# Redesigning a nanobody against a bacterial esterase, change by change

The target here is a bacterial esterase, an enzyme of the kind that cuts ester bonds, and the binder is a nanobody of 120 residues. Every structure and every binding change below is computed: a prediction model judges each variant's interface, and nothing has been measured.

Target sequence: MSASDPTSPAAPAAQPPAAKPLFRGATTVDDLNRLSRNTAMEPLGIVFTEIGPDYVRGTMPVDPRTHQPYGLLHGGASVLLAETLGSSAGNLCCAAGKVCVGIEINANHVRGVRSGTVVGTARPIHVGASTQVWDIRIEDEAGRLVCVSRLTLAVVPKP

Starting nanobody: QVQLQESGGGLVQAGGSLRLSCAASGSRVIPLNMGWYRQAPGKEREFVAGIKLGGSTEYADSVKGRFTISRDNDTVYLQMNSLKPEDTAVYYCAAALKFTRWRPEEMKYWGQGTQVTVSS

The predicted pose of the binder on its target:
Amino acid sequence: MSASDPTSPAAPAAQPPAAKPLFRGATTVDDLNRLSRNTAMEPLGIVFTEIGPDYVRGTMPVDPRTHQPYGLLHGGASVLLAETLGSSAGNLCCAAGKVCVGIEINANHVRGVRSGTVVGTARPIHVGASTQVWDIRIEDEAGRLVCVSRLTLAVVPKP
Amino acid sequence: QVQLQESGGGLVQAGGSLRLSCAASGSRVIPLNMGWYRQAPGKEREFVAGIKLGGSTEYADSVKGRFTISRDNDTVYLQMNSLKPEDTAVYYCAAALKFTRWRPEEMKYWGQGTQVTVSS
């Protein structure tokens, strides 16, 4: 936007945030996956695949590691994927000396999946100084909605 | 953004083998779909083989049983055995950030191509 356009009544002047990226630092997908070793994410096969400008994406297999007793993707496994993605995205937004911790997560499971891989995407609803809220959508390989989840995080000082 | 670099093309006699490699580079992305397409002179680009993150594979009918696709996270390989003159083409590595049905228009990133020439 040109600095020589003084006549617009704040239409673009409220344009913030292009100067400051949502995610801080230079964290890579490999960094996130390395941090997942020896955690709950590893036995479930969760893999971070993308850090976009305002989202984090990852995959989880649908096989015996994540099945419930009838051979469908376990709803709890979907919630673990959702929490993982939202919490990671939230921590990428935190200033030095701060971390995000989970307060609440909810989920609605709207499609059963028996095999293949699901893809989750975490996007912000609210990124505040004290709280964050993330929307997580999980889809099957055809892009059909499997789970919709909302995660609330508290921003706290780093221990 | 992802950059794809193919290698391993060349000249080979019919019945021979080649192994193509394609490395994806990008610190913020592991592509979900990676695959190979080919284009012979005067023909449209066609799907050859693809592999999804998670291991699921797909092959064009014309190469089933002769070609094997495999993958490490950001590198895809195509083992081509029992090559025929009809396999002569420029082979392109392609990647998508979402699962796709392997249509060329759904592939976001493309390599520059590597020539495979199969002589009789």
């Amino acid at each position: 936007m040109s600095a020589s356009d003084p006549t617009s009544p704040a239409a673009p002047a409220a344009q913030p945030p292009a100067a400051k990226p949502l995610f801080r630092g230079a964290t890579t997908v490999d960094d996130l996956n390395r941090l997942s070793r020896n955690t709950a994410m590893e036995p479930l096969g969760i893999v971070f695949t993308e850090i976009g400008p305002d989202y984090v994406r990852g995959t989880m297999p649908v096989d015996p590691r994540t099945h419930q007793p009838y051979g469908l993707l376990h709803g709890g496994a979907s919630v673990l994927l959702a929490e993982t993605l939202g919490s990671s995205a939230g921590n990428l937004c935190c200033a030095a000396g701060k971390v995000c911790v989970g307060i609440e997560i909810n989920a609605n499971h709207v499609r059963g999946v028996r095999s293949g891989t699901v893809v989750g995407t975490a996007r912000p609803i609210h990124v505040g100084a004290s709280t964050q809220v993330w929307d997580i959508r999980i889809e099957d390989e055809a892009g059909r909605l499997v789970c919709v989840s909302r995660l609330t995080l508290a921003v706290v000082p780093k221990p | 953004q992802v950059q794809l670099q193919e290698s391993g093309g060349g000249l080979v006699q019919a019945g021979g083998s080649l192994r193509l490699s394609c490395a994806a580079s990008g610190s913020r992305v592991i592509p979900l779909n990676m695959g190979w397409y080919r284009q012979a002179p005067g023909k449209e680009r066609e799907f050859v083989a693809g592999i999804k993150l998670g291991g699921s594979t797909e092959y064009a009918d014309s190469v089933k049983g002769r070609f094997t696709i495999s993958r490490d996270n950001d590198t895809v390989y195509l083992q081509m055995n029992s090559l025929k003159p009809e396999d002569t083409a420029v082979y392109y590595c392609a990647a998508a950030l979402k699962f796709t049905r392997w249509r060329p228009e759904e592939m976001k990133y493309w390599g520059q191509g590597t020539q495979v020439t199969v002589s009789s």

Residue numbers simply count along each chain as shown, so they won't match the usual antibody numbering schemes.

In the starting model, CDR1 does much of the holding. The binder's Ser27 sits against the target's Thr28 and makes a backbone hydrogen bond with Val29. The binder's Arg28 reaches the backbone of Gly25 and Thr27 with its side chain, and pairs with Ile51 through its own backbone. Ile30 lies on the target's Val29 and Thr49, with a backbone hydrogen bond to Thr49, and Leu32 covers Thr49 and Val119. From CDR2, Lys52 forms a salt bridge with the target's Glu141 while Leu53 rests on Thr49. From CDR3, Phe99 settles over Thr117, Val119 and Glu141. It is a surface of threonines and aliphatic residues with a few charges around it.

Each design below makes two changes to the best design so far, so credit or blame usually belongs to the pair.

## L32I and G54S

With L32I and G54S in place, the binder is predicted to underperform the best design so far, which here is the starting nanobody. The best design stays as it was.

In CDR1, Leu32 covers the target's Thr49 and Val119; Ile32 touches Thr59 instead. Nearby, the binder's Ile30 loses its hold on Thr49. In CDR2, position 54 only grazes Thr117, as glycine or as serine. Isoleucine is as greasy as leucine but branches closer to the backbone, so the likely problem is shape rather than polarity, though the pairing leaves some doubt.

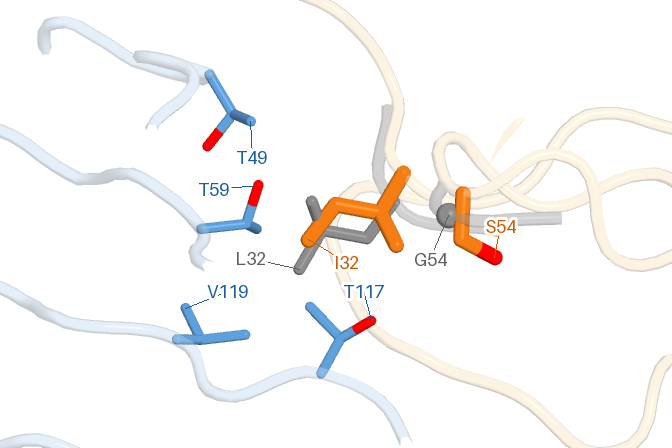
Close-up of L32I and G54S, with the old side chains in gray, the new ones in orange and the target's Thr49, Thr59, Thr117 and Val119 in blue. The close-ups each come from a single predicted structure, whose polar contacts are dashed; the text follows the consensus of the predictions, so the two can differ.

## K98R and T100V

The binder bearing K98R and T100V is predicted to engage the target more tightly than the best design so far does. Both changes are carried forward, and this becomes the new best design.

Both positions are in CDR3, and neither Lys98 nor Thr100 has a steady contact beforehand. Arg98 now forms a salt bridge with the target's Glu139 and lies against Arg57, even though those two arginines carry like charges. Val100 still has no steady contact. The new salt bridge is a plausible reason for the gain, since opposite charges attract, but T100V is never tested alone and could contribute indirectly.

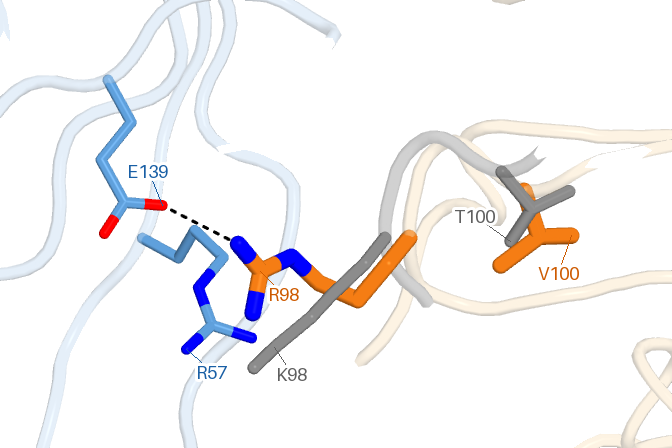
Close-up of K98R and T100V beside the target's Arg57 and Glu139.

## P31F and R98P

Given P31F and R98P, the model would expect binding that is greatly diminished. Neither change is kept, so Arg98 and Val100 remain in the best design so far.

Pro31, in CDR1, has no steady contact with the target, whereas Arg98 has its salt bridge to Glu139 and its contact with Arg57. For the variant, the model can't settle on a trustworthy placement, so there are no new contacts to read. Proline has no charge to offer Glu139, which probably hurts, but the bulky Phe31 may matter just as much.

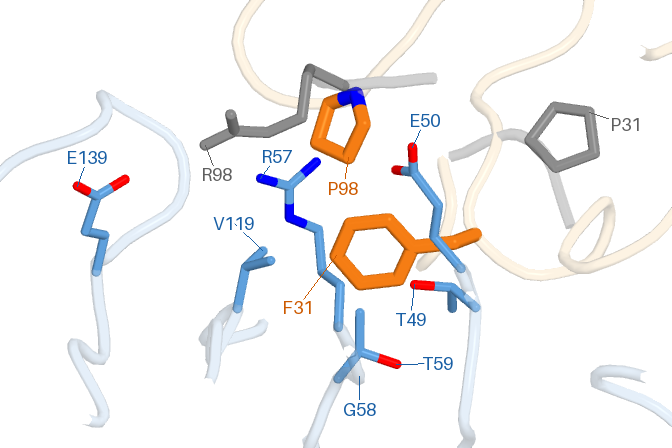
Close-up of R98P and P31F, with the variant laid onto the earlier design's pose, near the target's Arg57, Val119 and Glu139.

## L32R and L53F

The L32R and L53F variant has been scored against the best design so far, and its predicted binding is judged far worse. The best design is unchanged.

In the current best, Leu32 covers the target's Thr49, Thr59 and Val119. Leu53, in CDR2, makes only light contact with Val47, Thr49, Thr59 and Thr117. With both replaced, the predicted placement is too uncertain to interpret. Putting a charged arginine where leucine meets Val119 probably carries a cost, while phenylalanine at 53 stays hydrophobic but is bulkier. The pair can't tell us which does more harm.

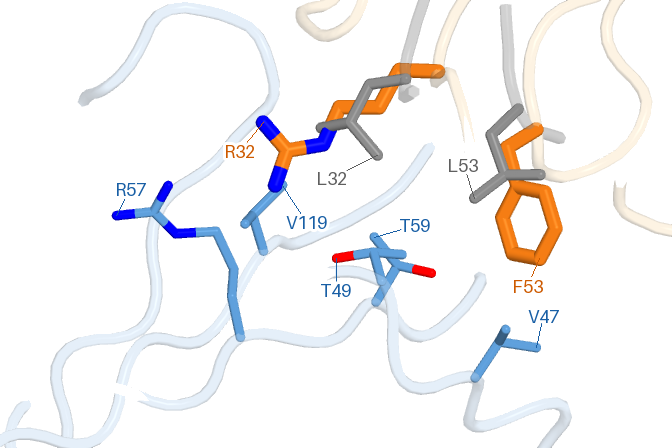
Close-up of L32R and L53F near the target's Val47, Thr49, Thr59 and Val119.

## I30Q and G54S

Summary for I30Q and G54S: a large predicted setback. The best design so far stands.

Ile30 is one of the CDR1 anchors, lying on the target's Val29 and Thr49 and sharing a backbone hydrogen bond with Thr49. Gly54 has no steady contact in this design. The variant yields no dependable pose, so the fate of that hydrogen bond is unknown. Glutamine is polar where isoleucine meets the target's Val29, a likely mismatch. G54S came along in an earlier losing pair too, but neither test isolates it.

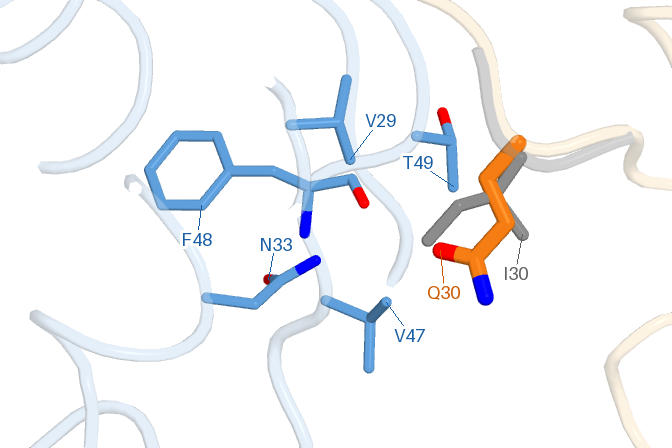
Close-up of I30Q near the target's Val29, Asn33, Val47, Phe48 and Thr49.

## I30L and L32M

With I30L and L32M in place, the binder is predicted to underperform the best design so far by a wide margin. Ile30 and Leu32 both stay.

This is a useful comparison, because both replacements remain hydrophobic. Ile30 covers the target's Val29 and Thr49; Leu32 covers Thr49, Thr59 and Val119. Once both change, the model no longer gives a pose worth trusting. Greasiness alone evidently isn't enough for this pair. The side chains' shapes probably matter as well, though which swap is the costlier remains open.

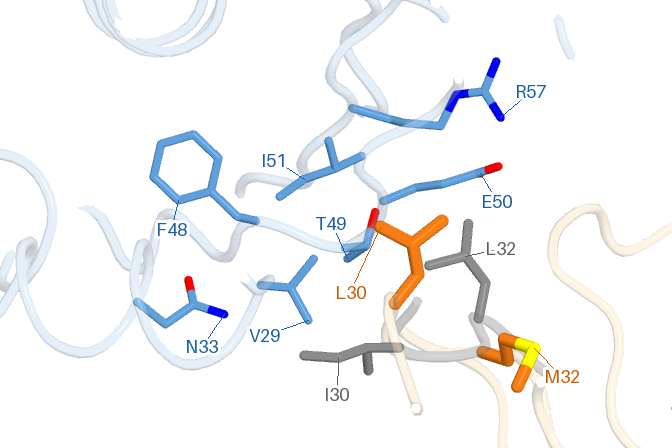
Close-up of I30L and L32M, with the variant laid onto the earlier design's pose, near the target's Val29, Thr49, Glu50 and Ile51.

## S27V and R98E

The binder bearing S27V and R98E is predicted to engage the target less tightly than the best design so far does. It is set aside.

Val27 keeps what Ser27 has: contact with the target's Thr28 and the backbone hydrogen bond with Val29. Glu98, by contrast, has no steady contact, so the salt bridge to Glu139 is gone. The binder's Arg28 also loses its side-chain hydrogen bonds to the backbone of Gly25 and Thr27. A negative charge at 98 should repel Glu139, which makes R98E the more likely culprit, but S27V isn't cleared by this test.

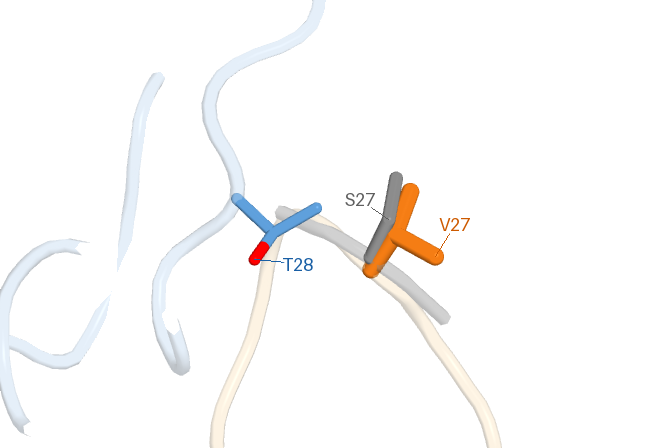
Close-up of S27V beside the target's Thr28.

## V29D and L97R

Given V29D and L97R, the model would expect binding that is diminished. The best design so far is still the one with Arg98 and Val100.

The binder's Val29, in CDR1, lightly touches the target's Val29, Thr49 and Glu50. Asp29 presses against Glu50, negative against negative. In CDR3, Leu97 has only a faint contact with Glu50, and Arg97 turns that into a salt bridge. Meanwhile Ser27 loses both its contact with Thr28 and its hydrogen bond with Val29, and Arg28 loses its bond to Gly25. The new salt bridge evidently doesn't pay for the rest; repulsion between Asp29 and Glu50 may be part of the reason.

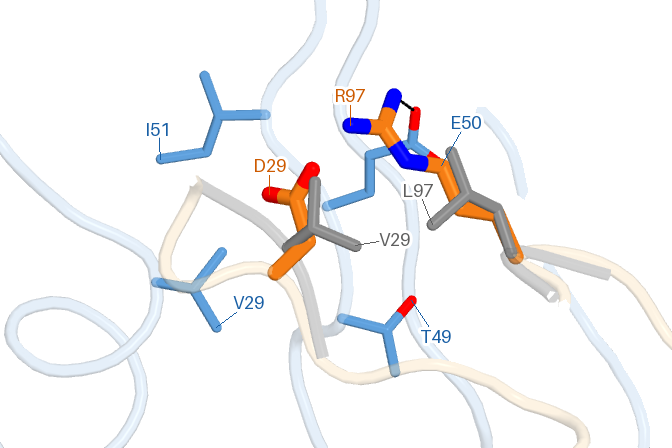
Close-up of V29D and L97R near the target's Val29, Thr49, Glu50 and Ile51.

## S27F and L53Q

The S27F and L53Q variant has been scored against the best design so far, and its binding is predicted to be far worse. Nothing is carried forward.

Ser27 is a small residue held close to the target's Thr28 and Val29, and Leu53 brushes Val47, Thr49, Thr59 and Thr117. The model finds no reliable arrangement for the double change. Phenylalanine is much larger than serine and may not fit at 27, while glutamine gives up leucine's hydrophobic character at 53. Either could be to blame.

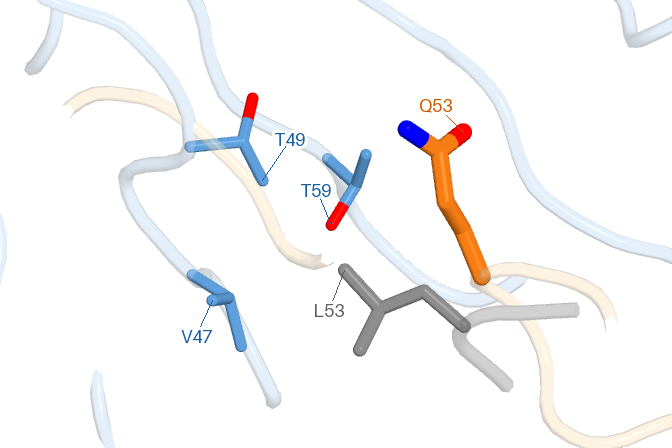
Close-up of L53Q, with the variant laid onto the earlier design's pose, near the target's Val47, Thr49 and Thr59.

## S27L and I30V

Summary for S27L and I30V: a predicted setback, and the best design so far keeps its place.

Leu27 has no steady contact, so both the touch on the target's Thr28 and the backbone hydrogen bond with Val29 disappear. Val30 keeps its backbone hydrogen bond and its contact with Thr49 but no longer reaches the target's Val29. Arg28, between them, loses its hydrogen bonds to Gly25, Thr27 and Ile51. Valine is shorter than isoleucine, which may explain the lost reach at 30. The wider loosening of CDR1 can't be pinned on one change.

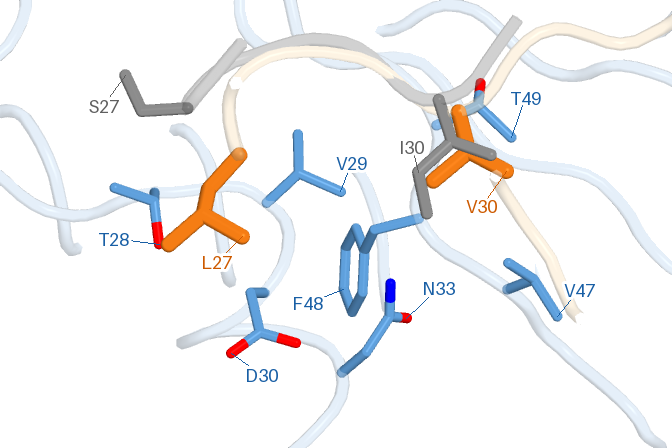
Close-up of I30V and S27L near the target's Thr28, Val29, Phe48 and Thr49.

## R98P and V100S

With R98P and V100S in place, the binder is predicted to fall far short of the best design so far. Arg98 and Val100 both remain.

Arg98 brings the salt bridge with the target's Glu139 and the contact with Arg57; Val100 has no steady contact to lose. The variant's pose is too poorly defined to show what replaces them. Proline again removes the positive charge, a likely cost given Glu139 opposite, but V100S changes at the same time and may add to the damage.

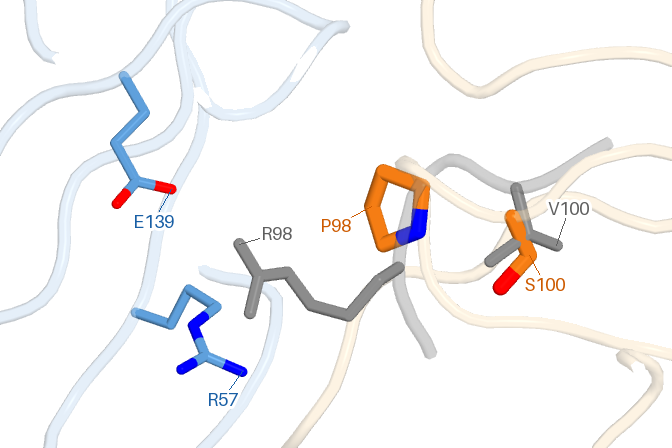
Close-up of R98P and V100S, with the variant laid onto the earlier design's pose, beside the target's Arg57 and Glu139.

## L32K and G54T

The binder bearing L32K and G54T is predicted to engage the target much less tightly than the best design so far does. Leu32 and Gly54 stay put.

Leu32 is the residue with contacts at stake, on the target's Thr49, Thr59 and Val119; Gly54 has none that are steady. No confident placement emerges for the variant. Lysine's charge is a poor match for the hydrophobic contact with Val119, which is the simplest explanation, though threonine at 54 adds bulk and can't be excluded.

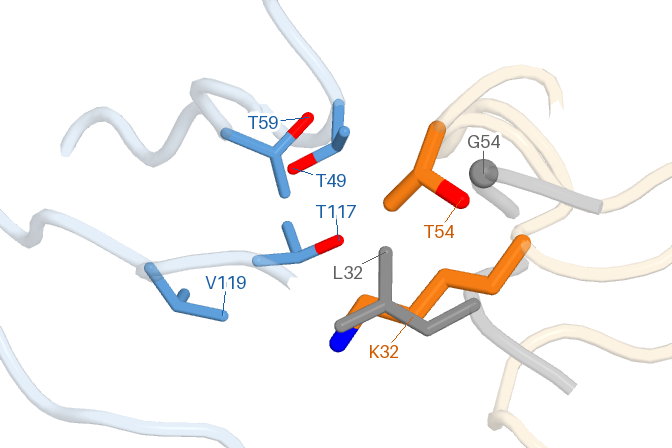
Close-up of L32K and G54T near the target's Thr49, Thr59, Thr117 and Val119.

## S27L and F99T

Given S27L and F99T, the model would expect binding that is greatly diminished. The best design so far is unaltered.

Phe99, in CDR3, spreads over the target's Thr117, Val119 and Glu141, while Ser27 holds its place by Thr28 and Val29. The model offers no pose solid enough to compare. Threonine is much smaller than phenylalanine and has no aromatic ring, so it probably can't cover the same surface. S27L has now been in two losing pairs, but never by itself.

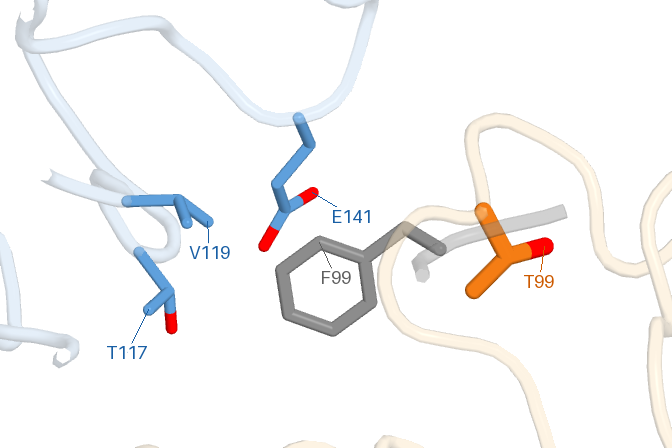
Close-up of F99T near the target's Thr117, Val119 and Glu141.

## N33S and K108E

The N33S and K108E variant has been scored against the best design so far, and its predicted binding is judged about equivalent. With no gain to bank, neither change is adopted.

The binder's Asn33, in CDR1, and Lys108, in CDR3, have no steady contact with the target before or after. Yet Arg98 loses both its salt bridge with Glu139 and its contact with Arg57. The contacts don't explain why the prediction holds level despite that. It is a good reason not to treat the salt bridge as the whole story at 98.

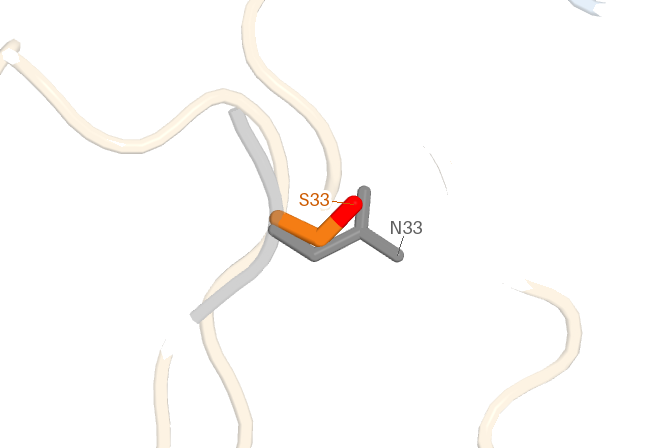
Close-up of N33S, where no target residue is close enough to be drawn.

## L53M and K108Q

Summary for L53M and K108Q: a predicted improvement. Both changes are carried forward, joining Arg98 and Val100 in the new best design.

In CDR2, Leu53 only skims the target's Val47, Thr49, Thr59 and Thr117, whereas Met53 settles firmly on Thr59. Gln108 has no steady contact, just like Lys108 before it. Methionine is hydrophobic, long and flexible, which may let it find a better resting place than leucine. K108Q could still help in some way the contacts don't show.

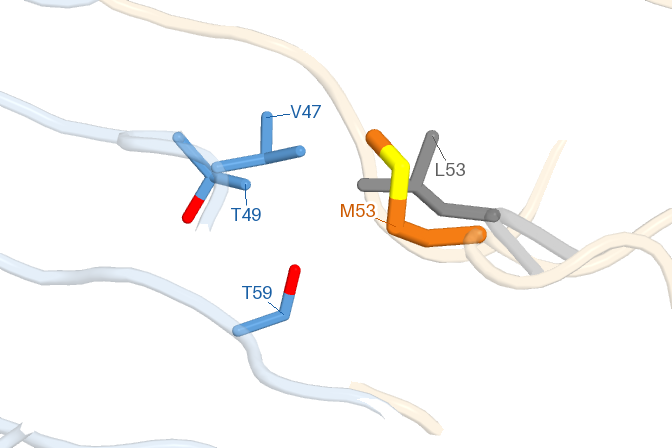
Close-up of L53M near the target's Val47, Thr49 and Thr59.

## I30M and F99Y

With I30M and F99Y in place, the binder is predicted to do far worse than the best design so far. Ile30 and Phe99 are retained.

On paper, little moves. Met30 still lies on the target's Val29 and Thr49 and keeps the backbone hydrogen bond with Thr49. Tyr99 still covers Thr117, Val119 and Glu141. The only listed loss is Met53's contact with Thr59, which seems small for so large a drop. The contacts don't account for the result, and it can't be assigned to either change.

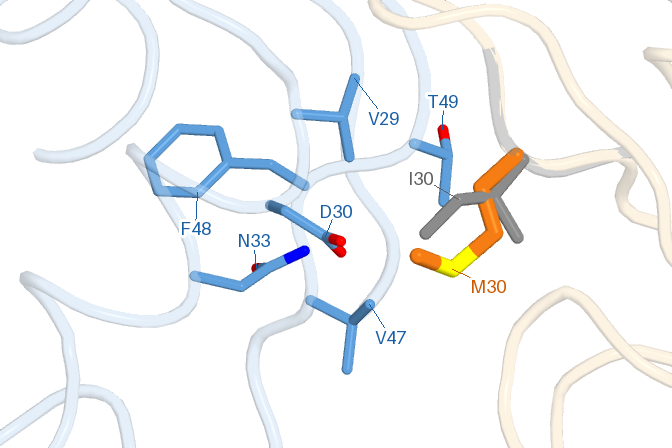
Close-up of I30M near the target's Val29, Asn33, Phe48 and Thr49.

## The best design overall

The best design carries K98R, T100V, L53M and K108Q. Its binding is predicted to be far better than the starting nanobody's, with moderate confidence in the modelled interface.

Final nanobody: QVQLQESGGGLVQAGGSLRLSCAASGSRVIPLNMGWYRQAPGKEREFVAGIKMGGSTEYADSVKGRFTISRDNDTVYLQMNSLKPEDTAVYYCAAALRFVRWRPEEMQYWGQGTQVTVSS

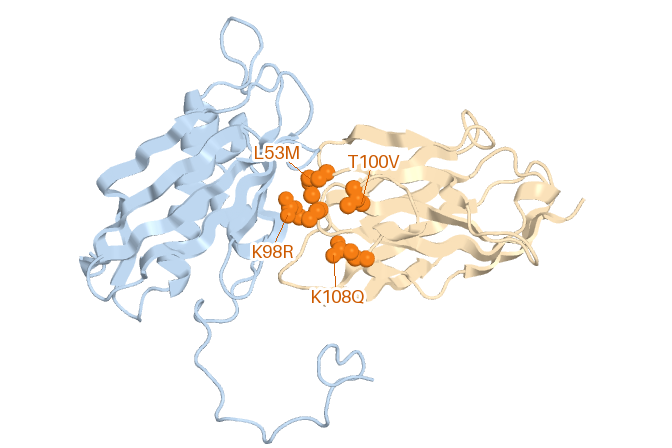
The whole final complex, with the target in pale blue, the binder in pale orange and the side chains that differ from the start as orange spheres.

## What this target wants from a binder

The predictions favor keeping the CDR1 anchors intact. Position 30 wants isoleucine: glutamine, leucine, valine and methionine all appear in losing pairs. Position 32 wants leucine, with isoleucine, methionine, arginine and lysine all faring worse in their pairs. Hydrophobic character looks necessary at both, but not sufficient. At 27, small serine is the safest choice, since every pair with valine, leucine or phenylalanine loses. Arg28 and Lys52 are never varied, so their contacts are a reason to keep them, not proof that they matter.

In CDR2, position 53 favors a flexible hydrophobic side chain such as methionine over phenylalanine or glutamine. In CDR3, position 99 favors phenylalanine, and position 98 favors arginine, facing Glu139. Avoid proline or a negative charge at 98, and be wary of adding negative charge near Glu50. These lessons all come from paired changes, so single-change versions would be the natural next test, followed by a real binding measurement.